Designing a minibinder against a Streptomyces dehydratase

An arginine stood out at this binding site, a long, positively charged side chain on a surface made largely of alanines, serines and histidines. It belonged to the target, a putative pterin-4-alpha-carbinolamine dehydratase from Streptomyces, and facing it was a helical minibinder of 93 residues. The structures and effects on binding described here are a prediction model's presumably reasonable guesses, and none was measured.

Target sequence: MPSEPLSQKEIEDRLRELPGWAFEDDHLVRTYRLATHRAASALVSHIAVVQDELNHHSDLTLGYDTVRLSVNSHDAGGLVTEKDFDLAERVESLVPAHGAS

Starting binder sequence: SIKNLIKQIKQLIDEVTENAKNLDDENIEEFVKRVYEFLKPYGDKLLEKFFKEVMEEDDPEEKKEKIREFFQEALFVLLQQLAIAEQELAAQQ

Predicted starting complex, target first:
Amino acid sequence: MPSEPLSQKEIEDRLRELPGWAFEDDHLVRTYRLATHRAASALVSHIAVVQDELNHHSDLTLGYDTVRLSVNSHDAGGLVTEKDFDLAERVESLVPAHGAS
Amino acid sequence: SIKNLIKQIKQLIDEVTENAKNLDDENIEEFVKRVYEFLKPYGDKLLEKFFKEVMEEDDPEEKKEKIREFFQEALFVLLQQLAIAEQELAAQQ
């Protein structure tokens, strides 16, 4: 079932519980910094595994020592839904093991 | 089987992810040993180095830091091996 778009207020309220995440141009975005390129590569791979499990994917950008996510829900007209927050929360749960900041 | 390997790797990724959140767990060192024994055949020298540093460290706070380094490299190896195993499974179809 497609998720319903969240209101601006709902997005802002949910973001208060996700420090470092922001709402930009109808996307949730986050950039992590890692100690090494290998660590950034591992984080990208781990996020990919989670995205496949959720069947919900973001745009991932691997920099030299950064990983950037940008996500919304195409099946909700390119707007932010609960699925985007589910992904953000799952990513937040795995990043401590990678030493991301 | 390759499917069993994939399942084992995924389970271990999840376990490392969760144990990294509680480095005070009384069984953390035994878990580090179990992860290393699983990954040892893949021959990652950095992982071997970090494993030895964990086992040789006596200071509790320094040991936690060594365990963090070990887990970061363990995840790199696990995720690399997962990708290889999944590619191998796809090639069988």
């Amino acid at each position: 079932m497609p998720s319903e778009p969240l209101s601006q207020k709902e997005i802002e309220d949910r973001l208060r519980e996700l420090p470092g995440w922001a709402f930009e141009d109808d996307h949730l975005v986050r950039t992590y910094r890692l100690a090494t390129h290998r660590a950034a590569s591992a984080l990208v791979s781990h996020i990919a595994v989670v995205q496949d499990e959720l069947n919900h994917h973001s745009d991932l950008t691997l920099g030299y020592d950064t990983v950037r996510l940008s996500v919304n829900s195409h099946d909700a007209g390119g707007l932010v839904t609960e699925k985007d927050f589910d992904l953000a929360e799952r990513v937040e749960s795995l990043v401590p093991a990678h030493g991301a900041s | 089987s390759i499917k069993n390997l994939i399942k084992q790797i995924k389970q271990l990724i999840d376990e490392v992810t969760e144990n990294a959140k509680n480095l005070d767990d009384e069984n953390i060192e035994e878990f580090v040993k179990r992860v290393y024994e699983f990954l040892k055949p893949y021959g990652d020298k950095l992982l071997e180095k970090f494993f030895k540093e964990v086992m040789e460290e006596d200071d509790p706070e320094e040991k936690k830091e060594k365990i963090r380094e070990f887990f970061q490299e363990a995840l790199f190896v696990l995720l690399q091996q997962l990708a290889i195993a999944e590619q191998e499974l796809a090639a069988q179809q």

The arginine was Arg38, and in the starting model it formed salt bridges with the binder's Asp44, in a loop, and Glu73, on helix 4. Further along helix 4, Phe76 rested on the target's Arg38 and Ala42, and Leu79 on its Ala42, Ser45 and His46. Gln72 of the same helix met the target's His98, while Leu75 met both Ala97 and His98. From binder helix 1, Ile13, Thr17 and Ala20 lay against the target's His46, Leu94 and Ala97, respectively, and Lys21 made a hydrogen bond to the target backbone at Ser93.

Each variant was built on the incumbent, the best design up to that point, and compared with it. Mutations always refer to the binder.

T17S + L75G was predicted to be severely damaging. Thr17 had lain against the target's Leu94, and Leu75 against its Ala97 and His98, but the variant could not be placed on the target with confidence. Serine lacks threonine's methyl group, and glycine has no side chain and tends to destabilize helices, so lost packing and a weakened helix 4 were both plausible causes.

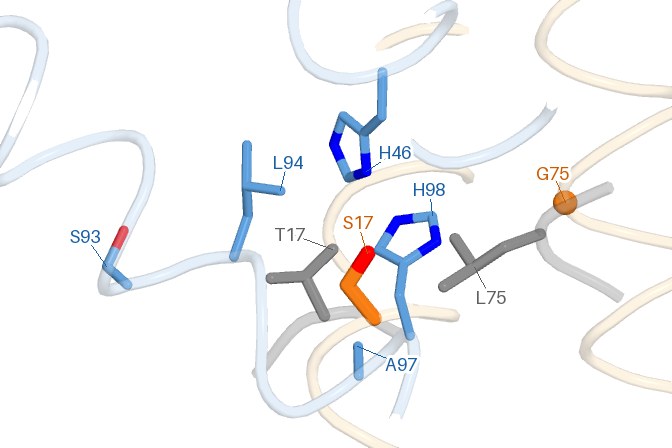
T17S + L75G near the target's Leu94, Ala97 and His98, with old side chains in gray, new ones in orange and target residues in blue. Dashes in these pictures mark polar contacts in a single prediction; some don't hold up in repeat predictions, and the text doesn't count them.

For N27K + Q72A, the predicted effect was negative. Binder loop position 27 made no lasting contact with the target as either asparagine or lysine. Gln72 had rested on the target's His98, whereas alanine only grazed Ala97 and His98, which suggested that the shorter side chain left useful surface uncovered.

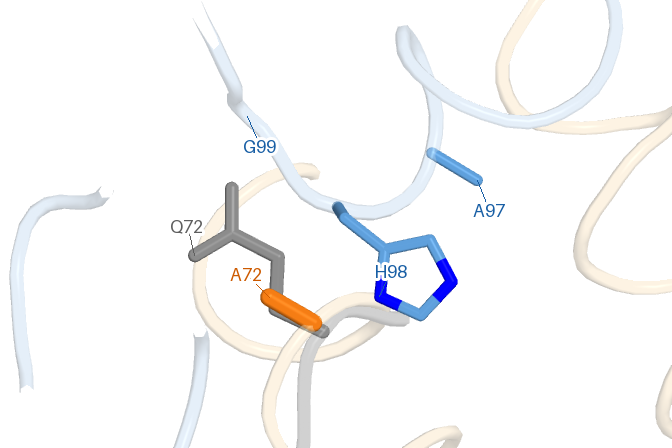
Q72A beside the target's Ala97, His98 and Gly99.

T17G + L75W had a strongly negative predicted effect. No reliable binding arrangement emerged to replace the old contacts with the target's Leu94, Ala97 and His98. Tryptophan may have been too bulky for leucine's place, but glycine also stripped a side chain from helix 1, and either could have been responsible.

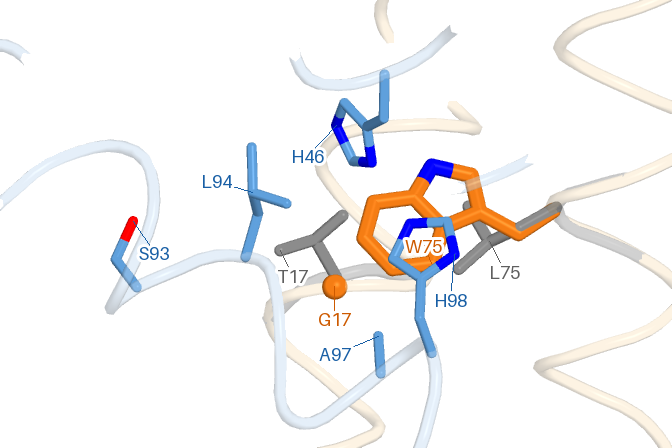
T17G + L75W laid onto the incumbent's pose, with the target's Leu94, Ala97 and His98.

F71L + E73Q was predicted to be damaging. On helix 4, Phe71 had just brushed the target's Ala97, and leucine lost that touch. Gln73 hydrogen-bonded to the target's Arg38 in place of glutamate's salt bridge, and the bridge from the binder's Asp44 disappeared as well. Leaving the arginine without an acidic partner was a likely cost.

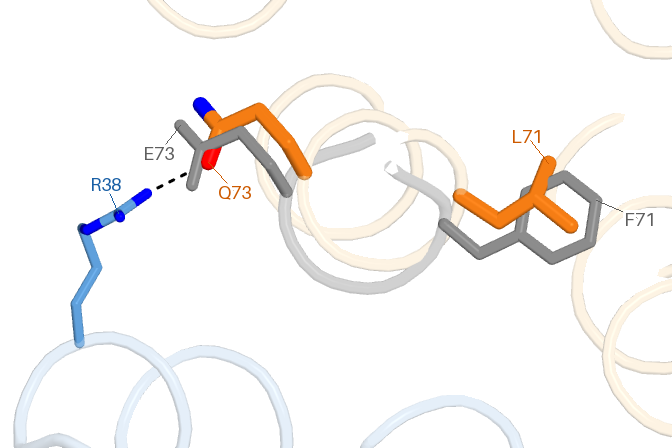
F71L + E73Q with the target's Arg38.

The prediction for A20Q + L46M was heavily negative. Ala20 had sat against the target's Ala97, and glutamine reached both Pro96 and Ala97. On binder helix 3, methionine gave up the faint contact of Leu46 with the target's Arg38. These modest changes did not explain so large a loss, although glutamine may have crowded a spot where the helices came close together.

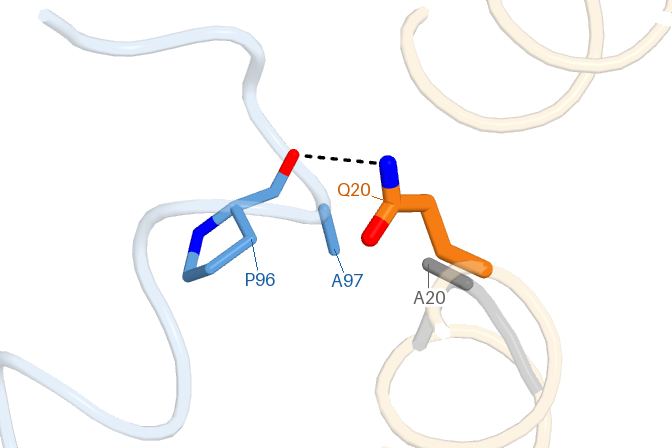
A20Q next to the target's Pro96 and Ala97.

L75K + F76V was expected to do serious damage. These neighbors on helix 4 had together covered the target's Arg38, Ala42, Ala97 and His98, and without them the model found no convincing pose. Lysine put a charge into a hydrophobic position while valine removed an aromatic ring, probably disrupting the center of the interface.

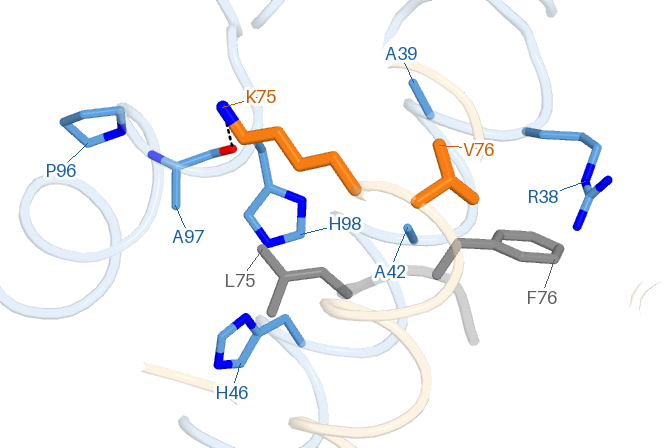
L75K + F76V among the target's Arg38, Ala42, Ala97 and His98.

T17M + F76E, too, was predicted to be very damaging. The binder's position became uncertain, with no dependable successor to the contact of Thr17 with the target's Leu94 or of Phe76 with its Arg38 and Ala42. A glutamate near arginine might seem attractive, but it could hardly replace a ring's broad nonpolar face. The longer methionine may also have fitted poorly.

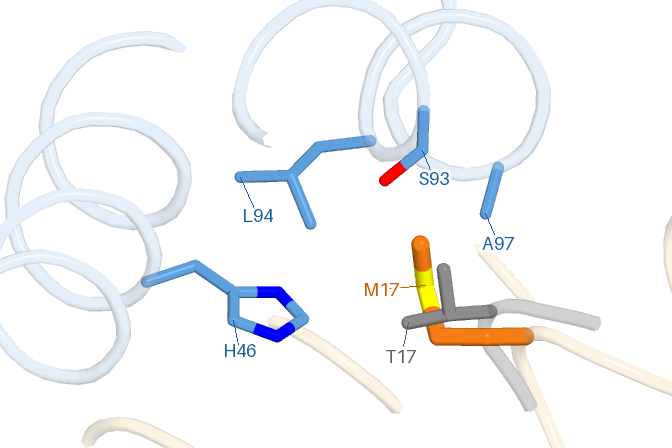
T17M near the target's His46, Ser93, Leu94 and Ala97.

With A20Q + L75F, the predicted effect was sharply negative. Gln20 stayed against the target's Ala97 and added a hydrogen bond to its backbone, Phe75 kept leucine's contacts with Ala97 and His98, and the binder's Leu46 settled onto Arg38. However, the binder's Thr17 left the target's Leu94, and its Phe76 left Ala42. The larger side chains appeared to have pushed other parts of the interface apart.

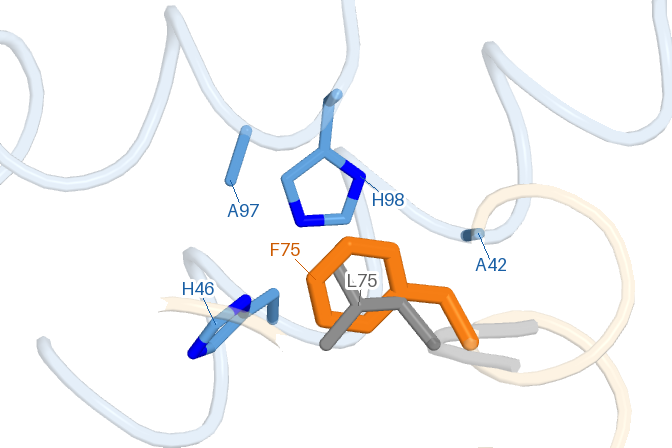
L75F with the target's Ala42, His46, Ala97 and His98.

T17V + N19A was predicted to be tolerated, with essentially no change, and the incumbent was retained. Valine has nearly the shape of threonine and kept the contact with the target's Leu94, suggesting that the hydroxyl group was dispensable. Position 19, also on helix 1, had no regular target partner before or after. The binder's Lys21 lost its hydrogen bond to the target's Ser93 without an evident net cost.

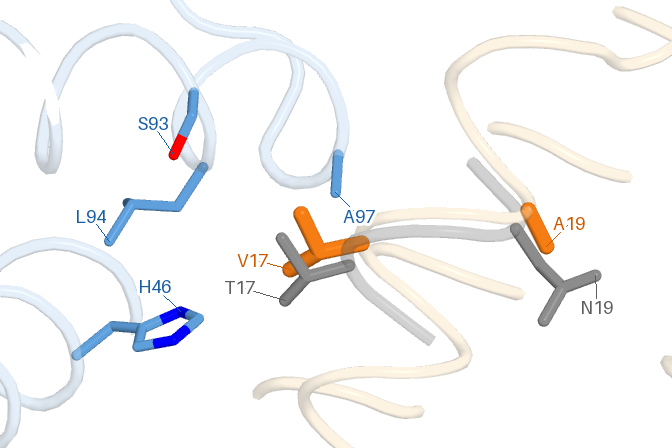
T17V + N19A near the target's Ser93, Leu94 and Ala97.

K21T + Q72L gave a negative prediction. Thr21 lay against the target's Pro96 instead of bonding to the Ser93 backbone, and Leu72 met His98 as glutamine had. Further away, the binder's Asp44 lost its salt bridge to Arg38, and its Phe76 came off Ala42. The cost may therefore have arisen from a small shift of the whole binder.

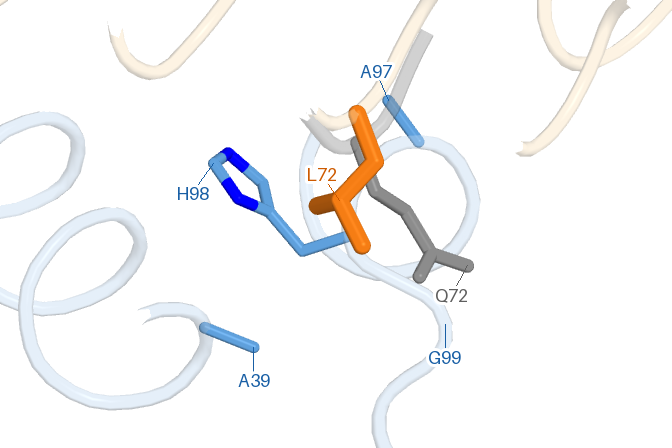
Q72L beside the target's Ala97, His98 and Gly99.

The predicted effect of L46V + E73K was negative. Valine at binder position 46 remained at the fringe of the target's Arg38, much like leucine. Lys73, however, kept no contact where glutamate had made a salt bridge. Replacing an attracting charge with a repelling one was the simplest explanation.

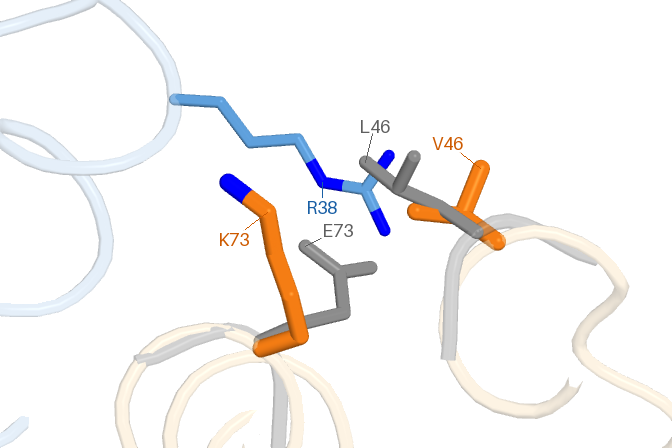
L46V + E73K with the target's Arg38.

L75I + F76V was predicted to be damaging. Ile75 held the target's His98 but lost Ala97, while Val76 still reached Arg38 and Ala42. The binder's Lys21 traded its bond to Ser93 for contact with Pro96, and its Gln72 gained Gly99. Both new residues branch close to the backbone and suit helices less well, so they may have fitted worse despite remaining hydrophobic.

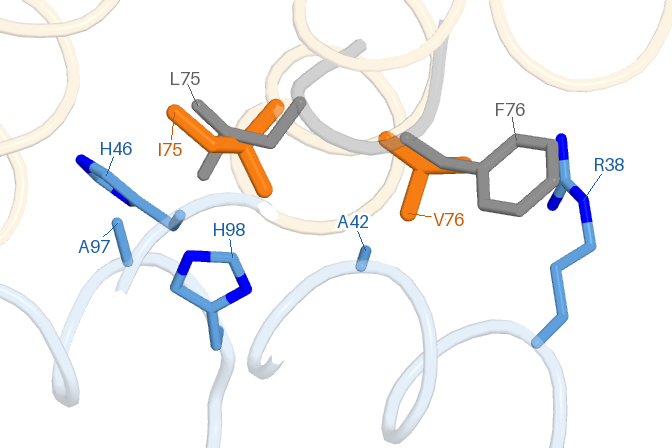
L75I + F76V among the target's Arg38, Ala42, Ala97 and His98.

L46H + L79H also came out negative in the prediction. At binder position 46, histidine skimmed the target's Arg38 as leucine had. His79 kept the target's Ser45 and His46 but lost Ala42, while the binder's Phe76 picked up Ser41. A flat, polar ring was probably a poorer cover for alanine's methyl group than leucine had been.

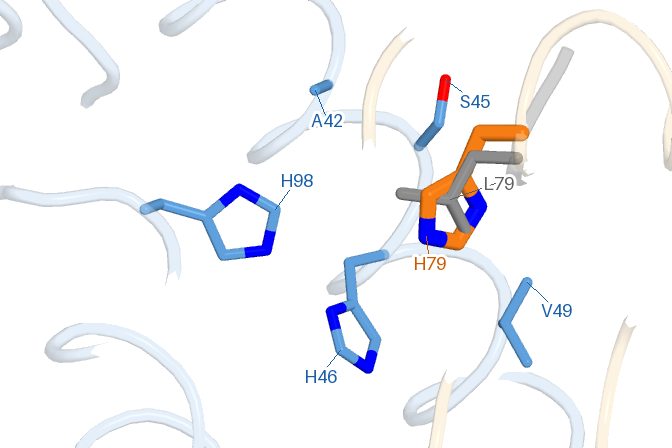
L79H facing the target's Ala42, Ser45 and His46.

T17S + L82F was expected to be damaging. Ser17 lost threonine's contact with the target's Leu94 and only brushed His46 and Ala97. On helix 4, Phe82 pressed against the target's Val49, which leucine had scarcely reached, and the binder's Lys10 gained contact with Val49 and a salt bridge to Glu53. These additions at the edge apparently failed to make up for the loss at Leu94.

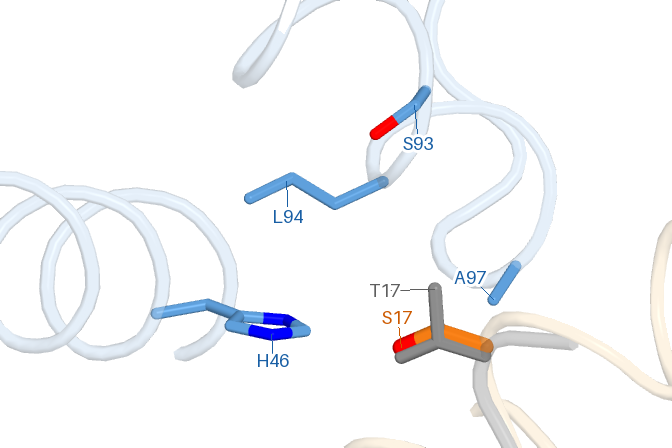
T17S near the target's His46, Leu94 and Ala97.

For D44E + Q72F, the predicted effect was negative. Phe72 spread across the target's Ala97, His98 and Gly99, where glutamine had met only His98. Glu44 kept aspartate's charge but not its salt bridge to the target's Arg38. The extra methylene may have misplaced the carboxylate, since a salt bridge depends on geometry as well as charge.

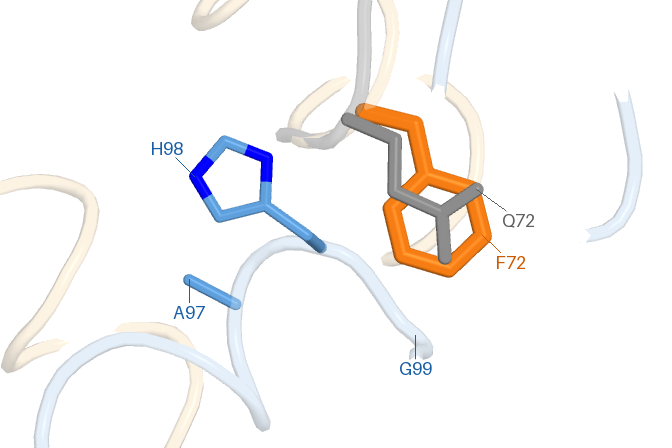
Q72F beside the target's Ala97, His98 and Gly99.

L46E + E73N was predicted to be advantageous and became the incumbent. Glu46 lay against the target's Arg38, which leucine had hardly reached. Asn73 replaced the old salt bridge with a hydrogen bond to that arginine, and the binder's Asp44 kept its bridge, which had been lost with F71L + E73Q. Moving a negative charge from helix 4 to helix 3 may have enclosed the arginine better, though neither mutation was tested alone.

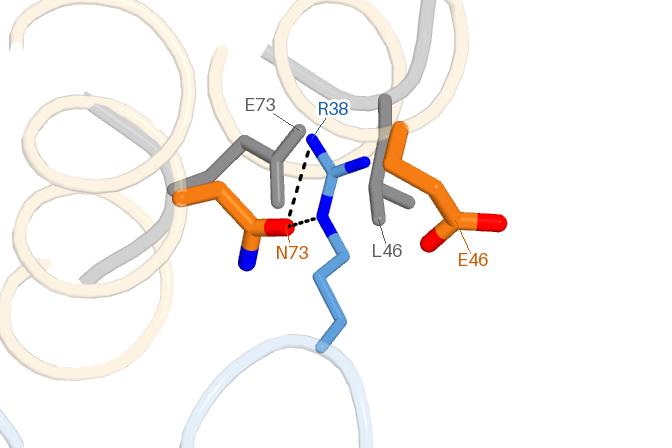
L46E + E73N around the target's Arg38.

F71H + F76L had a strongly negative predicted effect. His71 lost phenylalanine's light touch on the target's Ala97. Leu76 still met Arg38 and Ala42, and the binder's Thr17 gained the target's His46, but Asp44, Glu46 and Asn73 of the binder all lost hold of Arg38. The Phe76 ring may have positioned the arginine for these partners, although histidine at 71 could also have disturbed the binder's fold.

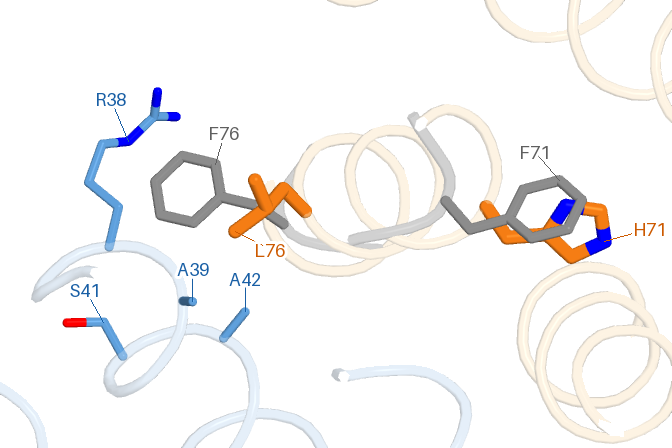
F71H + F76L with the target's Arg38, Ser41 and Ala42.

K45P + R68K had a positive predicted effect and was carried forward on top of L46E + E73N. Neither position 45, on helix 3, nor position 68, on helix 4, had a lasting target contact before or after, so the contacts did not explain the gain. Proline often suits the start of a helix and might have steadied the stretch holding the binder's Asp44 and Glu46, but its contribution could not be separated from that of Lys68.

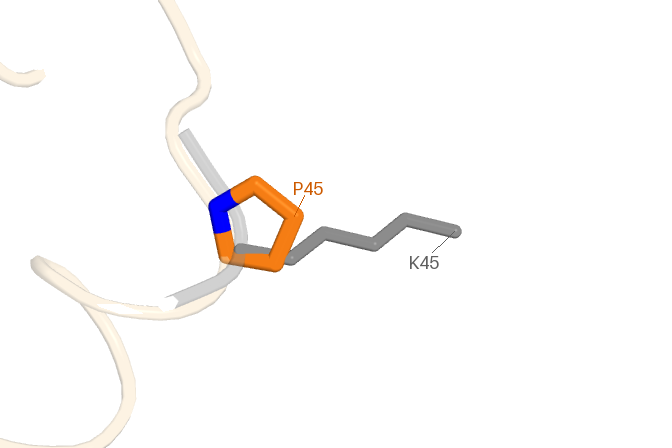
K45P, with no target residue close enough to be drawn.

D44S + L75F was predicted to be highly damaging. Ser44 lost aspartate's salt bridge to the target's Arg38. The binder's Glu46 switched from lying against the arginine to forming a salt bridge with it, but Asn73 lost its hydrogen bond. Phe75 added the target's His46 to leucine's contacts with Ala97 and His98. A disturbed arginine network, an oversized ring or both could have accounted for the result.

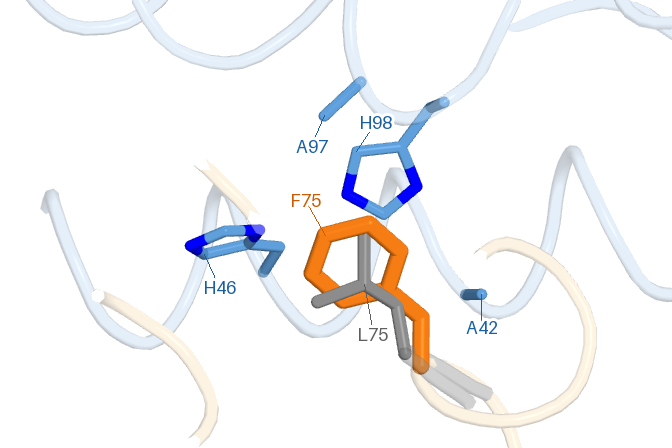
L75F near the target's His46, Ala97 and His98.

The best design overall therefore carried K45P + L46E + R68K + E73N. Its predicted binding was far better than that of the starting design, and its interface was modelled with confidence.

Final binder sequence: SIKNLIKQIKQLIDEVTENAKNLDDENIEEFVKRVYEFLKPYGDPELEKFFKEVMEEDDPEEKKEKIKEFFQNALFVLLQQLAIAEQELAAQQ

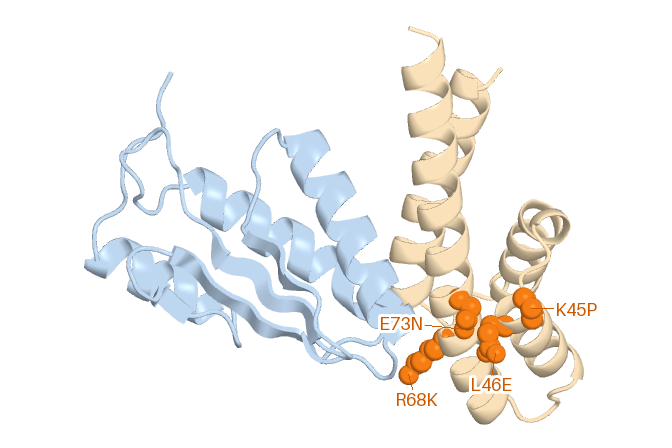
The whole final complex, with the target in pale blue, the binder in pale orange and side chains that differ from the start as orange spheres.

Because mutations came in pairs, the preferences of single positions remained inferences. Around the target's Arg38, the predictions favored a binder with a short acid at 44, glutamate at 46 together with asparagine at 73, and the aromatic ring of Phe76 across Arg38 and Ala42. Behind that network they favored Pro45 together with Lys68. Variants that replaced Asp44 or put a positive charge at 73 fared worse.

Over the rest of the site, the predictions favored a close fit from moderately sized binder side chains: Leu75 on the target's Ala97 and His98, Leu79 on Ala42, Ser45 and His46, threonine or valine at 17 on Leu94, a small Ala20 on Ala97, and Gln72 on His98. The binder's Ile13 stayed on the target's His46 but was never varied, and the backbone hydrogen bond from Lys21 seemed less essential. The changes to avoid, by these predictions, were glycine in the contacting helices, charges at 75 or 76, smaller replacements for Phe76, and extra bulk at 20 or 75, even when that bulk brought new contacts.